# Notebook: a nanobody against a helix-turn-helix domain

The target was a helix-turn-helix domain-containing protein from Actinomycetota.

Target sequence: MDEKVAKTPRPHMLDVDEVAELLRIKKGSAYEVIRKINAEQEARGRVVIRGRVRSDVFDALYFPEVD

Starting nanobody, the first reference: QVQLQESGGGLVQAGGSLTLSCAVSGLDFIFYAMGWFRQAPGKEREFVAAIAPTERSAYYTDSVKGRFTISRDNAKNTVFLQMNSLKPEDTAVYYCAARDILSRLSRRSEEGYDYWGQGTQVTVSS

Every structure and binding outcome below was computed by a model; none was measured at the bench.

## F to L at position 31

This mutant carried one change, in CDR1 of the binder. Of the two, the reference and the mutant, the better predicted binder was the mutant, by a plain margin, and it became the new reference. F31 had packed against the target's E32, V33 and K36. L31 kept V33 and K36 but let go of E32, while the neighboring I30 picked up L23. Probably the smaller, still greasy side chain suited V33 without pressing an aromatic ring against charged E32.

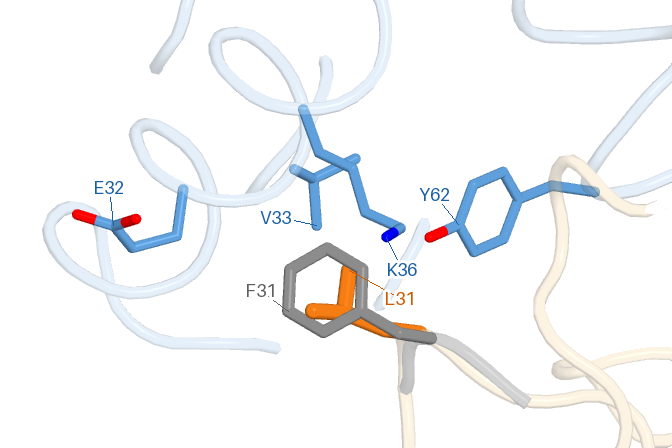
Close-up of F to L at position 31, with the old side chain in gray, the new one in orange and target residues E32, V33, K36 and Y62 in blue. Dashes in these pictures mark polar contacts in a single prediction; a bond that most other predictions lack is treated as absent in the text.

## S to Y at 57, A to L at 58, D to Q at 100, R to G at 104

Two changes fell in CDR2 and two in CDR3. For this combination, the model expected binding to fall sharply, so the reference stayed. In the reference, S57 lay against P64 and hydrogen-bonded to its backbone, and A58 only grazed V66. D100 paired with K36 and R104 with E40, both as salt bridges. The mutant could not be placed reliably, so its new contacts are unknown. Q100 and G104 carry no charge, so losing both salt bridges may have contributed, but the four changes cannot be separated.

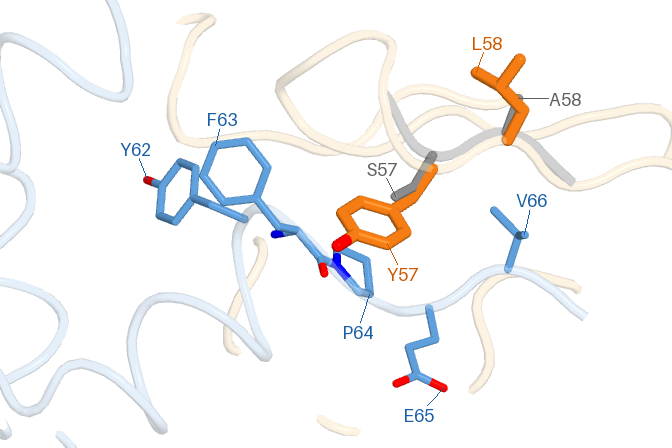
Close-up of S to Y at position 57 and A to L at position 58, laid onto the earlier design's pose, with target residues Y62, F63, P64, E65 and V66.

## Y to R at position 59

This single change sat in CDR2. It presumably made the binder far inferior to the reference, which was kept. Y59 had hydrogen-bonded to the backbone of E65 and rested on V66. R59 kept the hydrogen bond, swapped V66 for D67 and formed a salt bridge there; the binder's R107 also reached P64. On paper this looks like a fair trade, and the contacts do not explain so large a predicted drop.

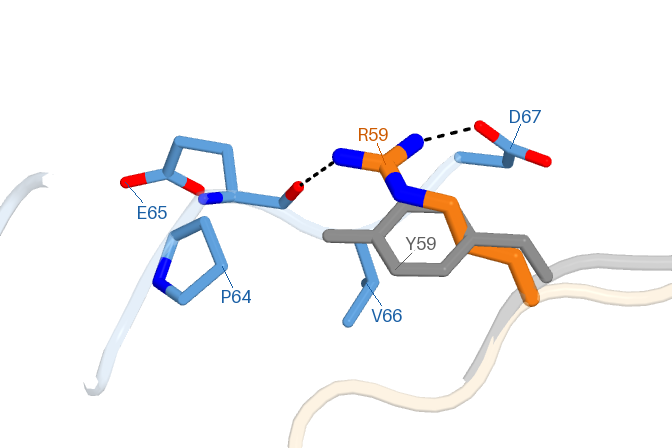
Close-up of Y to R at position 59, with target residues P64, E65, V66 and D67.

## Y to R at 59, S to N at 103

The CDR2 change was made again, now with a second one in CDR3. The mutant was likely a far poorer binder than the reference, which did not change. R59 again formed a salt bridge with D67, but this time the hydrogen bond to E65 was missing, along with the packing on V66. Neither S103 nor N103 held a steady contact with the target. Giving up an aromatic ring's contact with greasy V66 may have cost something, though the pair of changes leaves that open.

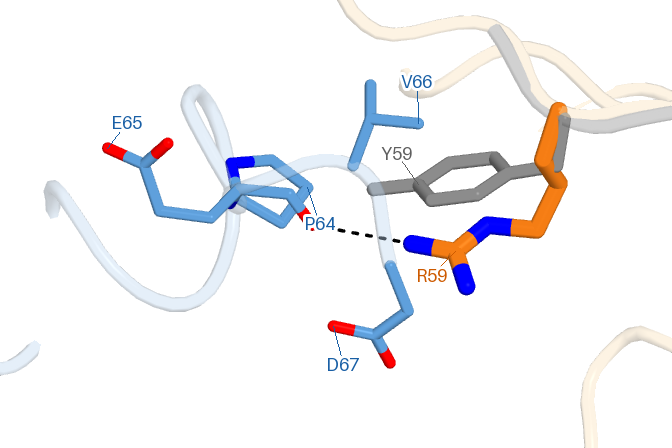
Close-up of Y to R at position 59, with target residues P64, E65, V66 and D67.

## L to N at 31, T to V at 54

One change was in CDR1, the other in CDR2. Predicted binding of the target deteriorated plainly after them, and the reference stood. L31 had covered V33 and K36; N31 kept K36 and gained a hydrogen bond to Y62, but lost V33. T54 had hydrogen-bonded to the backbone of Y62 and packed on F63; V54 kept only F63. Valine's side chain cannot hydrogen-bond, and polar asparagine is a poor partner for greasy V33. Either loss, or both, could lie behind the result.

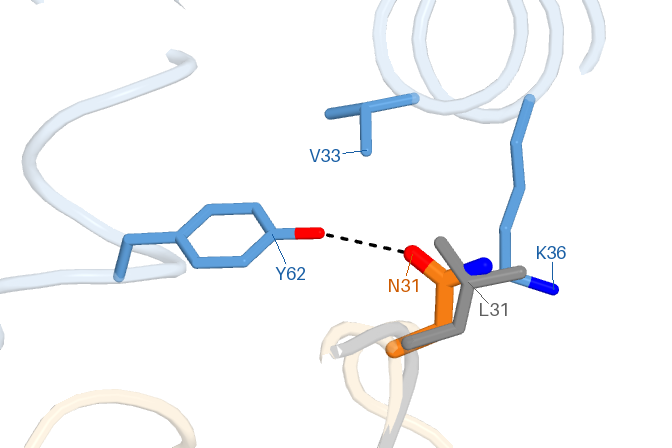
Close-up of L to N at position 31, with target residues V33, K36 and Y62.

## E to D at 55, R to K at 108

These changes, in CDR2 and CDR3, each kept the charge of the side chain they replaced. Of the reference and the mutant, the better predicted binder was the mutant, plainly so, and it was carried forward as the new reference. Position 55 had no steady contact with the target before or after. At 108, lysine kept arginine's salt bridge with D67. The contacts therefore do not show where the gain came from, nor which change brought it.

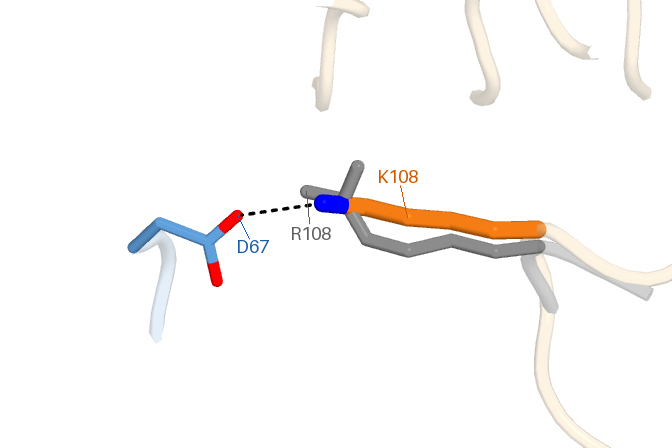
Close-up of R to K at position 108, with target residue D67.

## D to T at 28, P to G at 53, D to E at 55, Y to R at 59

One change was in CDR1 and three were in CDR2, including a return to E55. For this set, the model expected binding to rise, by a plain margin, and the mutant became the reference.

P53 had packed on Y62; G53 instead met Y62 backbone to backbone through a hydrogen bond. R59 hydrogen-bonded to the backbones of P64 and E65, where Y59 had reached only E65 while also packing on E65 and V66. Position 28 merely grazed E32 throughout, and position 55 stayed out of contact. Around them, I30 gained V33, A52 moved from P64 to Y62, and N74 in the framework hydrogen-bonded to the backbone of L23. T54 and S57 lost their hydrogen bonds.

Glycine, having no side chain, may have let the loop sit closer to Y62. R59 had fared badly in the earlier background, so its value seems to depend on its surroundings.

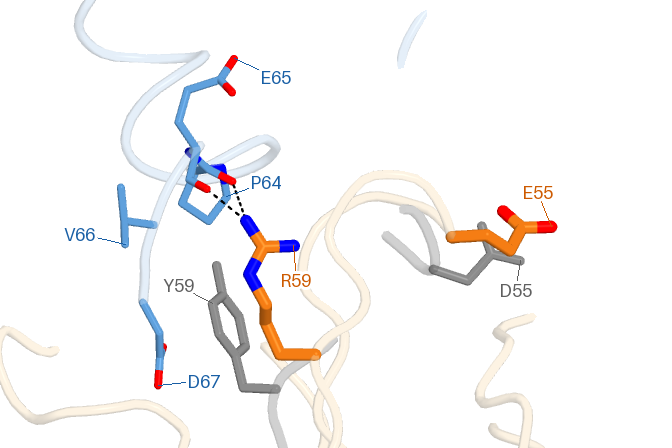
Close-up of Y to R at position 59 and D to E at position 55, with target residues P64, E65, V66 and D67.

## I to L at 30, L to W at 31, S to R at 57, I to L at 101

Two changes were in CDR1, one in CDR2 and one in CDR3. Together they presumably made the binder far inferior to the reference, which was kept. I30 had packed on L23, I25, V33 and Y62, and its backbone had hydrogen-bonded to Y62. L31 had covered V33 and K36, and I101 had touched K36, L61 and Y62, while S57 made only glancing contact. No dependable pose emerged for the mutant. The bulk of W31 may have been hard to fit, but nothing here isolates it.

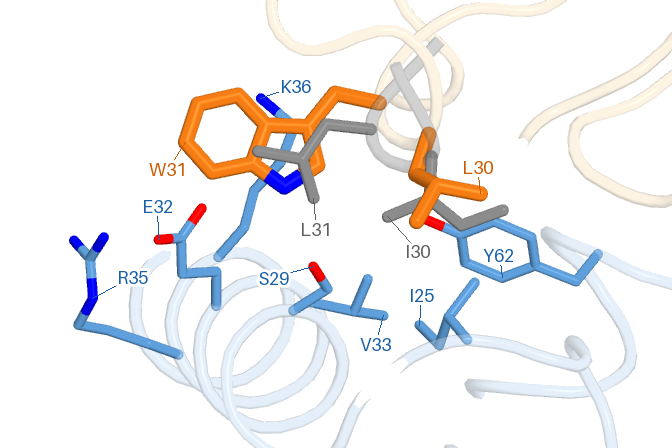
Close-up of I to L at position 30 and L to W at position 31, with target residues I25, S29, E32, V33, R35, K36 and Y62.

## L to F at 31, A to Y at 52, G to Y at 53, K to R at 108

Here F31 returned, two tyrosines entered CDR2, and R108 was restored. The mutant was likely a far poorer binder, and the reference remained. F31 regained E32 beside V33 and K36. Y52 traded Y62 for L61 and P64, while Y53 packed on L23, Y62 and F63 and hydrogen-bonded to the backbone of L23. But I30 lost L23 and Y62, R56 lost F63, and R108 no longer held D67. The large new rings probably displaced their smaller neighbors.

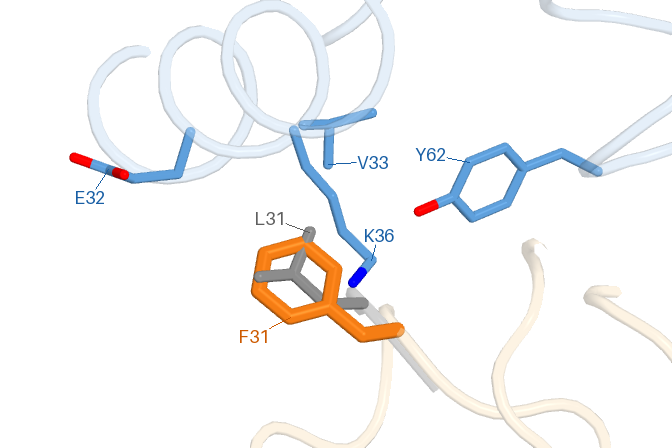
Close-up of L to F at position 31, with target residues E32, V33, K36 and Y62.

## L to H at 31, G to L at 53, R to Y at 59, K to R at 108

These changes spanned all three CDRs. Predicted binding deteriorated badly, leaving the reference in place. H31 held E32 and K36 but not V33. L53 packed on L23 and Y62 in place of G53's backbone hydrogen bond. Y59 made no steady contact, whereas R59 had bonded to the backbones of P64 and E65, and R108 barely grazed V66 and D67. I30 also gave up L23, I25 and V33 for S29. The loss of greasy contact around I30 is a likely contributor.

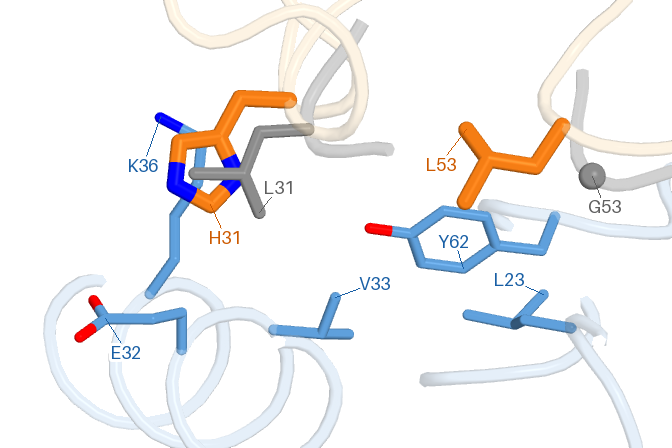
Close-up of L to H at position 31 and G to L at position 53, with target residues L23, E32, V33, K36 and Y62.

## L to W at 31, A to L at 52, G to D at 53, R to K at 107

One change was in CDR1, two were in CDR2 and one was in CDR3. Of the two, the better predicted binder was the reference, by a wide margin. It had L31 on V33 and K36, A52 on Y62, G53 in its backbone hydrogen bond with Y62, and R107 in a salt bridge with D67. The mutant's pose was too uncertain to read. K107 kept the positive charge, so the added bulk at 31 and 52 is a likelier suspect, though unproven.

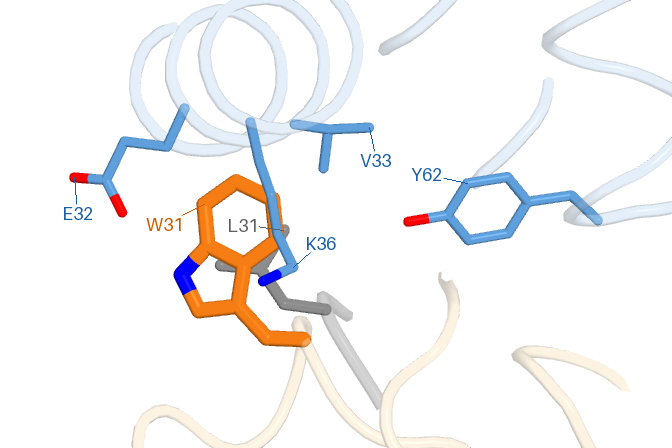
Close-up of L to W at position 31, with target residues E32, V33, K36 and Y62.

## L to P at 31, R to V at 107

This pair touched CDR1 and CDR3. The model expected binding to fall sharply, and the reference stayed. L31's packing on V33 and K36 and R107's salt bridge with D67 were both at stake, and the mutant had no reliable pose to show what replaced them. Proline is rigid and may have disturbed the CDR1 loop; valine cannot pair with D67.

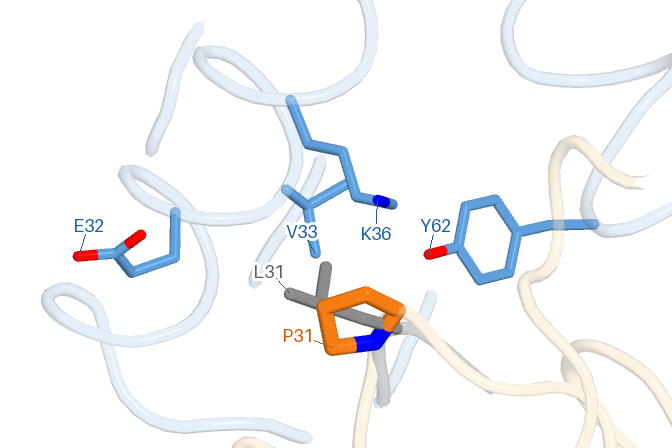
Close-up of L to P at position 31, with target residues E32, V33, K36 and Y62.

## G to W at 53, R to W at 56

Both changes placed tryptophan in CDR2. They presumably made the binder far inferior to the reference, which was retained. W53 spread over L23, V33, F58, L61 and Y62, and W56 added Y62 to the F63 contact that R56 already had. Yet I30 lost both its packing on Y62 and its backbone hydrogen bond there, and A52 lost Y62 too. The bulky rings probably crowded out contacts already in place.

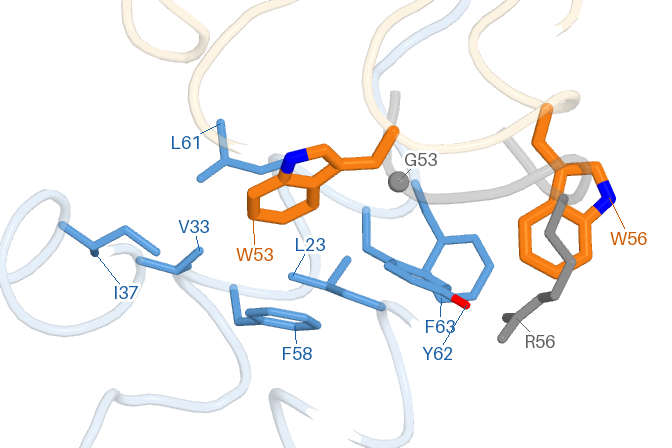
Close-up of G to W at position 53 and R to W at position 56, with target residues L23, V33, I37, F58, L61, Y62 and F63.

## I to L at 30, L to F at 31, R to I at 59, S to A at 106

Two changes were in CDR1, one in CDR2 and one in CDR3. The mutant was likely a poorer binder, plainly though not drastically, and the reference held. L30 kept I25, V33 and the backbone hydrogen bond to Y62 but lost its packing on L23 and Y62. F31 exchanged V33 for E32. I59 packed on V66 but, with no polar group, could not replace R59's hydrogen bonds to P64 and E65. S106 had only grazed D67, and A106 did not touch it steadily.

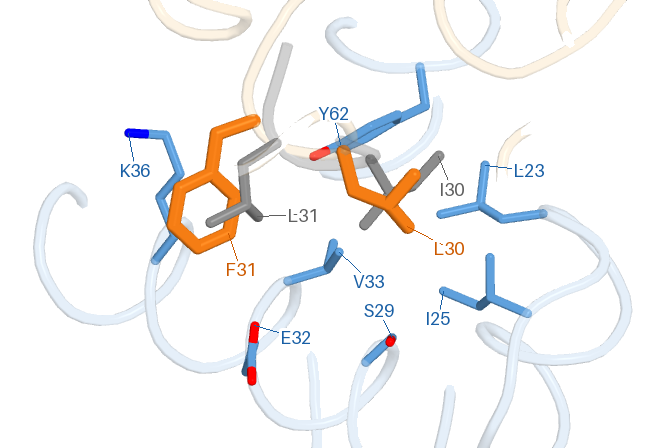
Close-up of I to L at position 30 and L to F at position 31, with target residues L23, I25, S29, E32, V33, K36 and Y62.

## T to Y at position 54

This was a lone change in CDR2. Predicted binding of the target deteriorated plainly, so the reference was unchanged. T54 had packed on F63. Y54 kept that contact and added both packing and a hydrogen bond to R24. The contacts looked richer, and they do not explain the decline; the larger side chain may carry a cost they do not show.

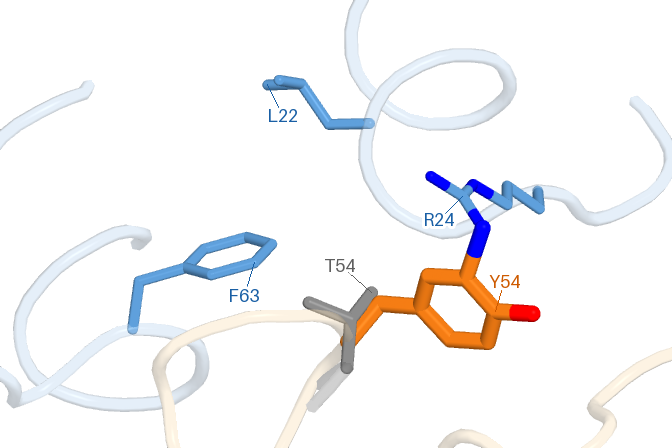
Close-up of T to Y at position 54, with target residues L22, R24 and F63.

## R to M at position 107

This was a lone change in CDR3. Of the reference and the mutant, neither was the better predicted binder, and the reference was kept. R107 had made a salt bridge with D67; uncharged M107 only brushed P64. The bridge therefore seemed to add little, perhaps because K108 still offered D67 a positive charge nearby.

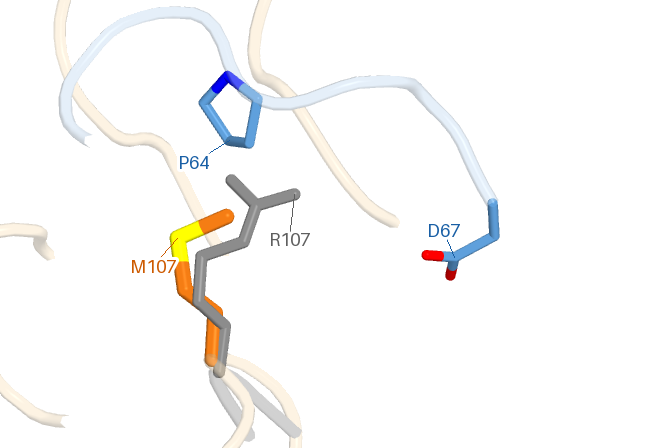
Close-up of R to M at position 107, with target residues P64 and D67.

## I to L at position 30

This was a lone change in CDR1. The model expected binding to fall sharply, and the reference stayed. L30 kept L23, I25 and the backbone hydrogen bond to Y62, but no longer packed on V33 or Y62. Leucine is as greasy as isoleucine and the same size, so the difference probably lies in how the side chain branches and fills the space.

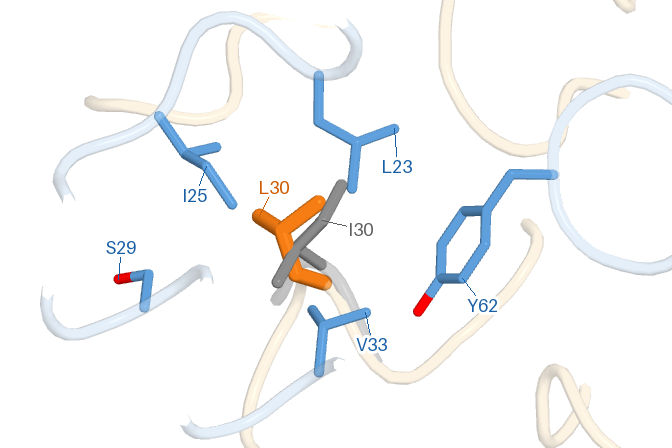
Close-up of I to L at position 30, with target residues L23, I25, S29, V33 and Y62.

## The best design

The overall best was the reference set by T28, G53, E55 and R59, which also carried L31 and K108. It was predicted to bind far better than the starting nanobody.

Final sequence: QVQLQESGGGLVQAGGSLTLSCAVSGLTFILYAMGWFRQAPGKEREFVAAIAGTERSARYTDSVKGRFTISRDNAKNTVFLQMNSLKPEDTAVYYCAARDILSRLSRKSEEGYDYWGQGTQVTVSS

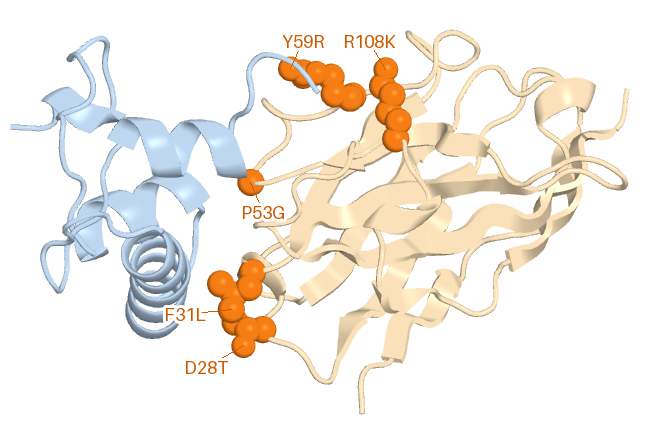
The whole final complex, with the target in pale blue, the binder in pale orange and the side chains that differ from the start as orange spheres.

## What this target wants from a binder

The predictions favor a compact, greasy CDR1 tip against the target's L23, I25, V33 and Y62. Isoleucine at 30 had the clearest support, since leucine alone cost a great deal. At 31, leucine beat phenylalanine in a direct comparison; N, H, W and P appeared only in weaker combinations, so their own effects are unproven.

In CDR2, small residues at 52 and 53 sat well beside Y62, and every bulkier set tried there fared worse, though never one change at a time. Threonine at 54 was favored over tyrosine. Arginine at 59 belonged to the best design but failed in an earlier background, so it should be judged together with its neighbors.

In CDR3, charge should complement the target: D100 faced K36, R104 faced E40, and K108 lay by D67. These roles are plausible, but no change isolated them. R107 looked replaceable, at least by methionine. I101 and L102 supplied greasy contact near L61, with L102 never varied.

Above all, the predictions advise against adding bulk just to collect contacts. Several mutants gained new ones and were still expected to bind worse.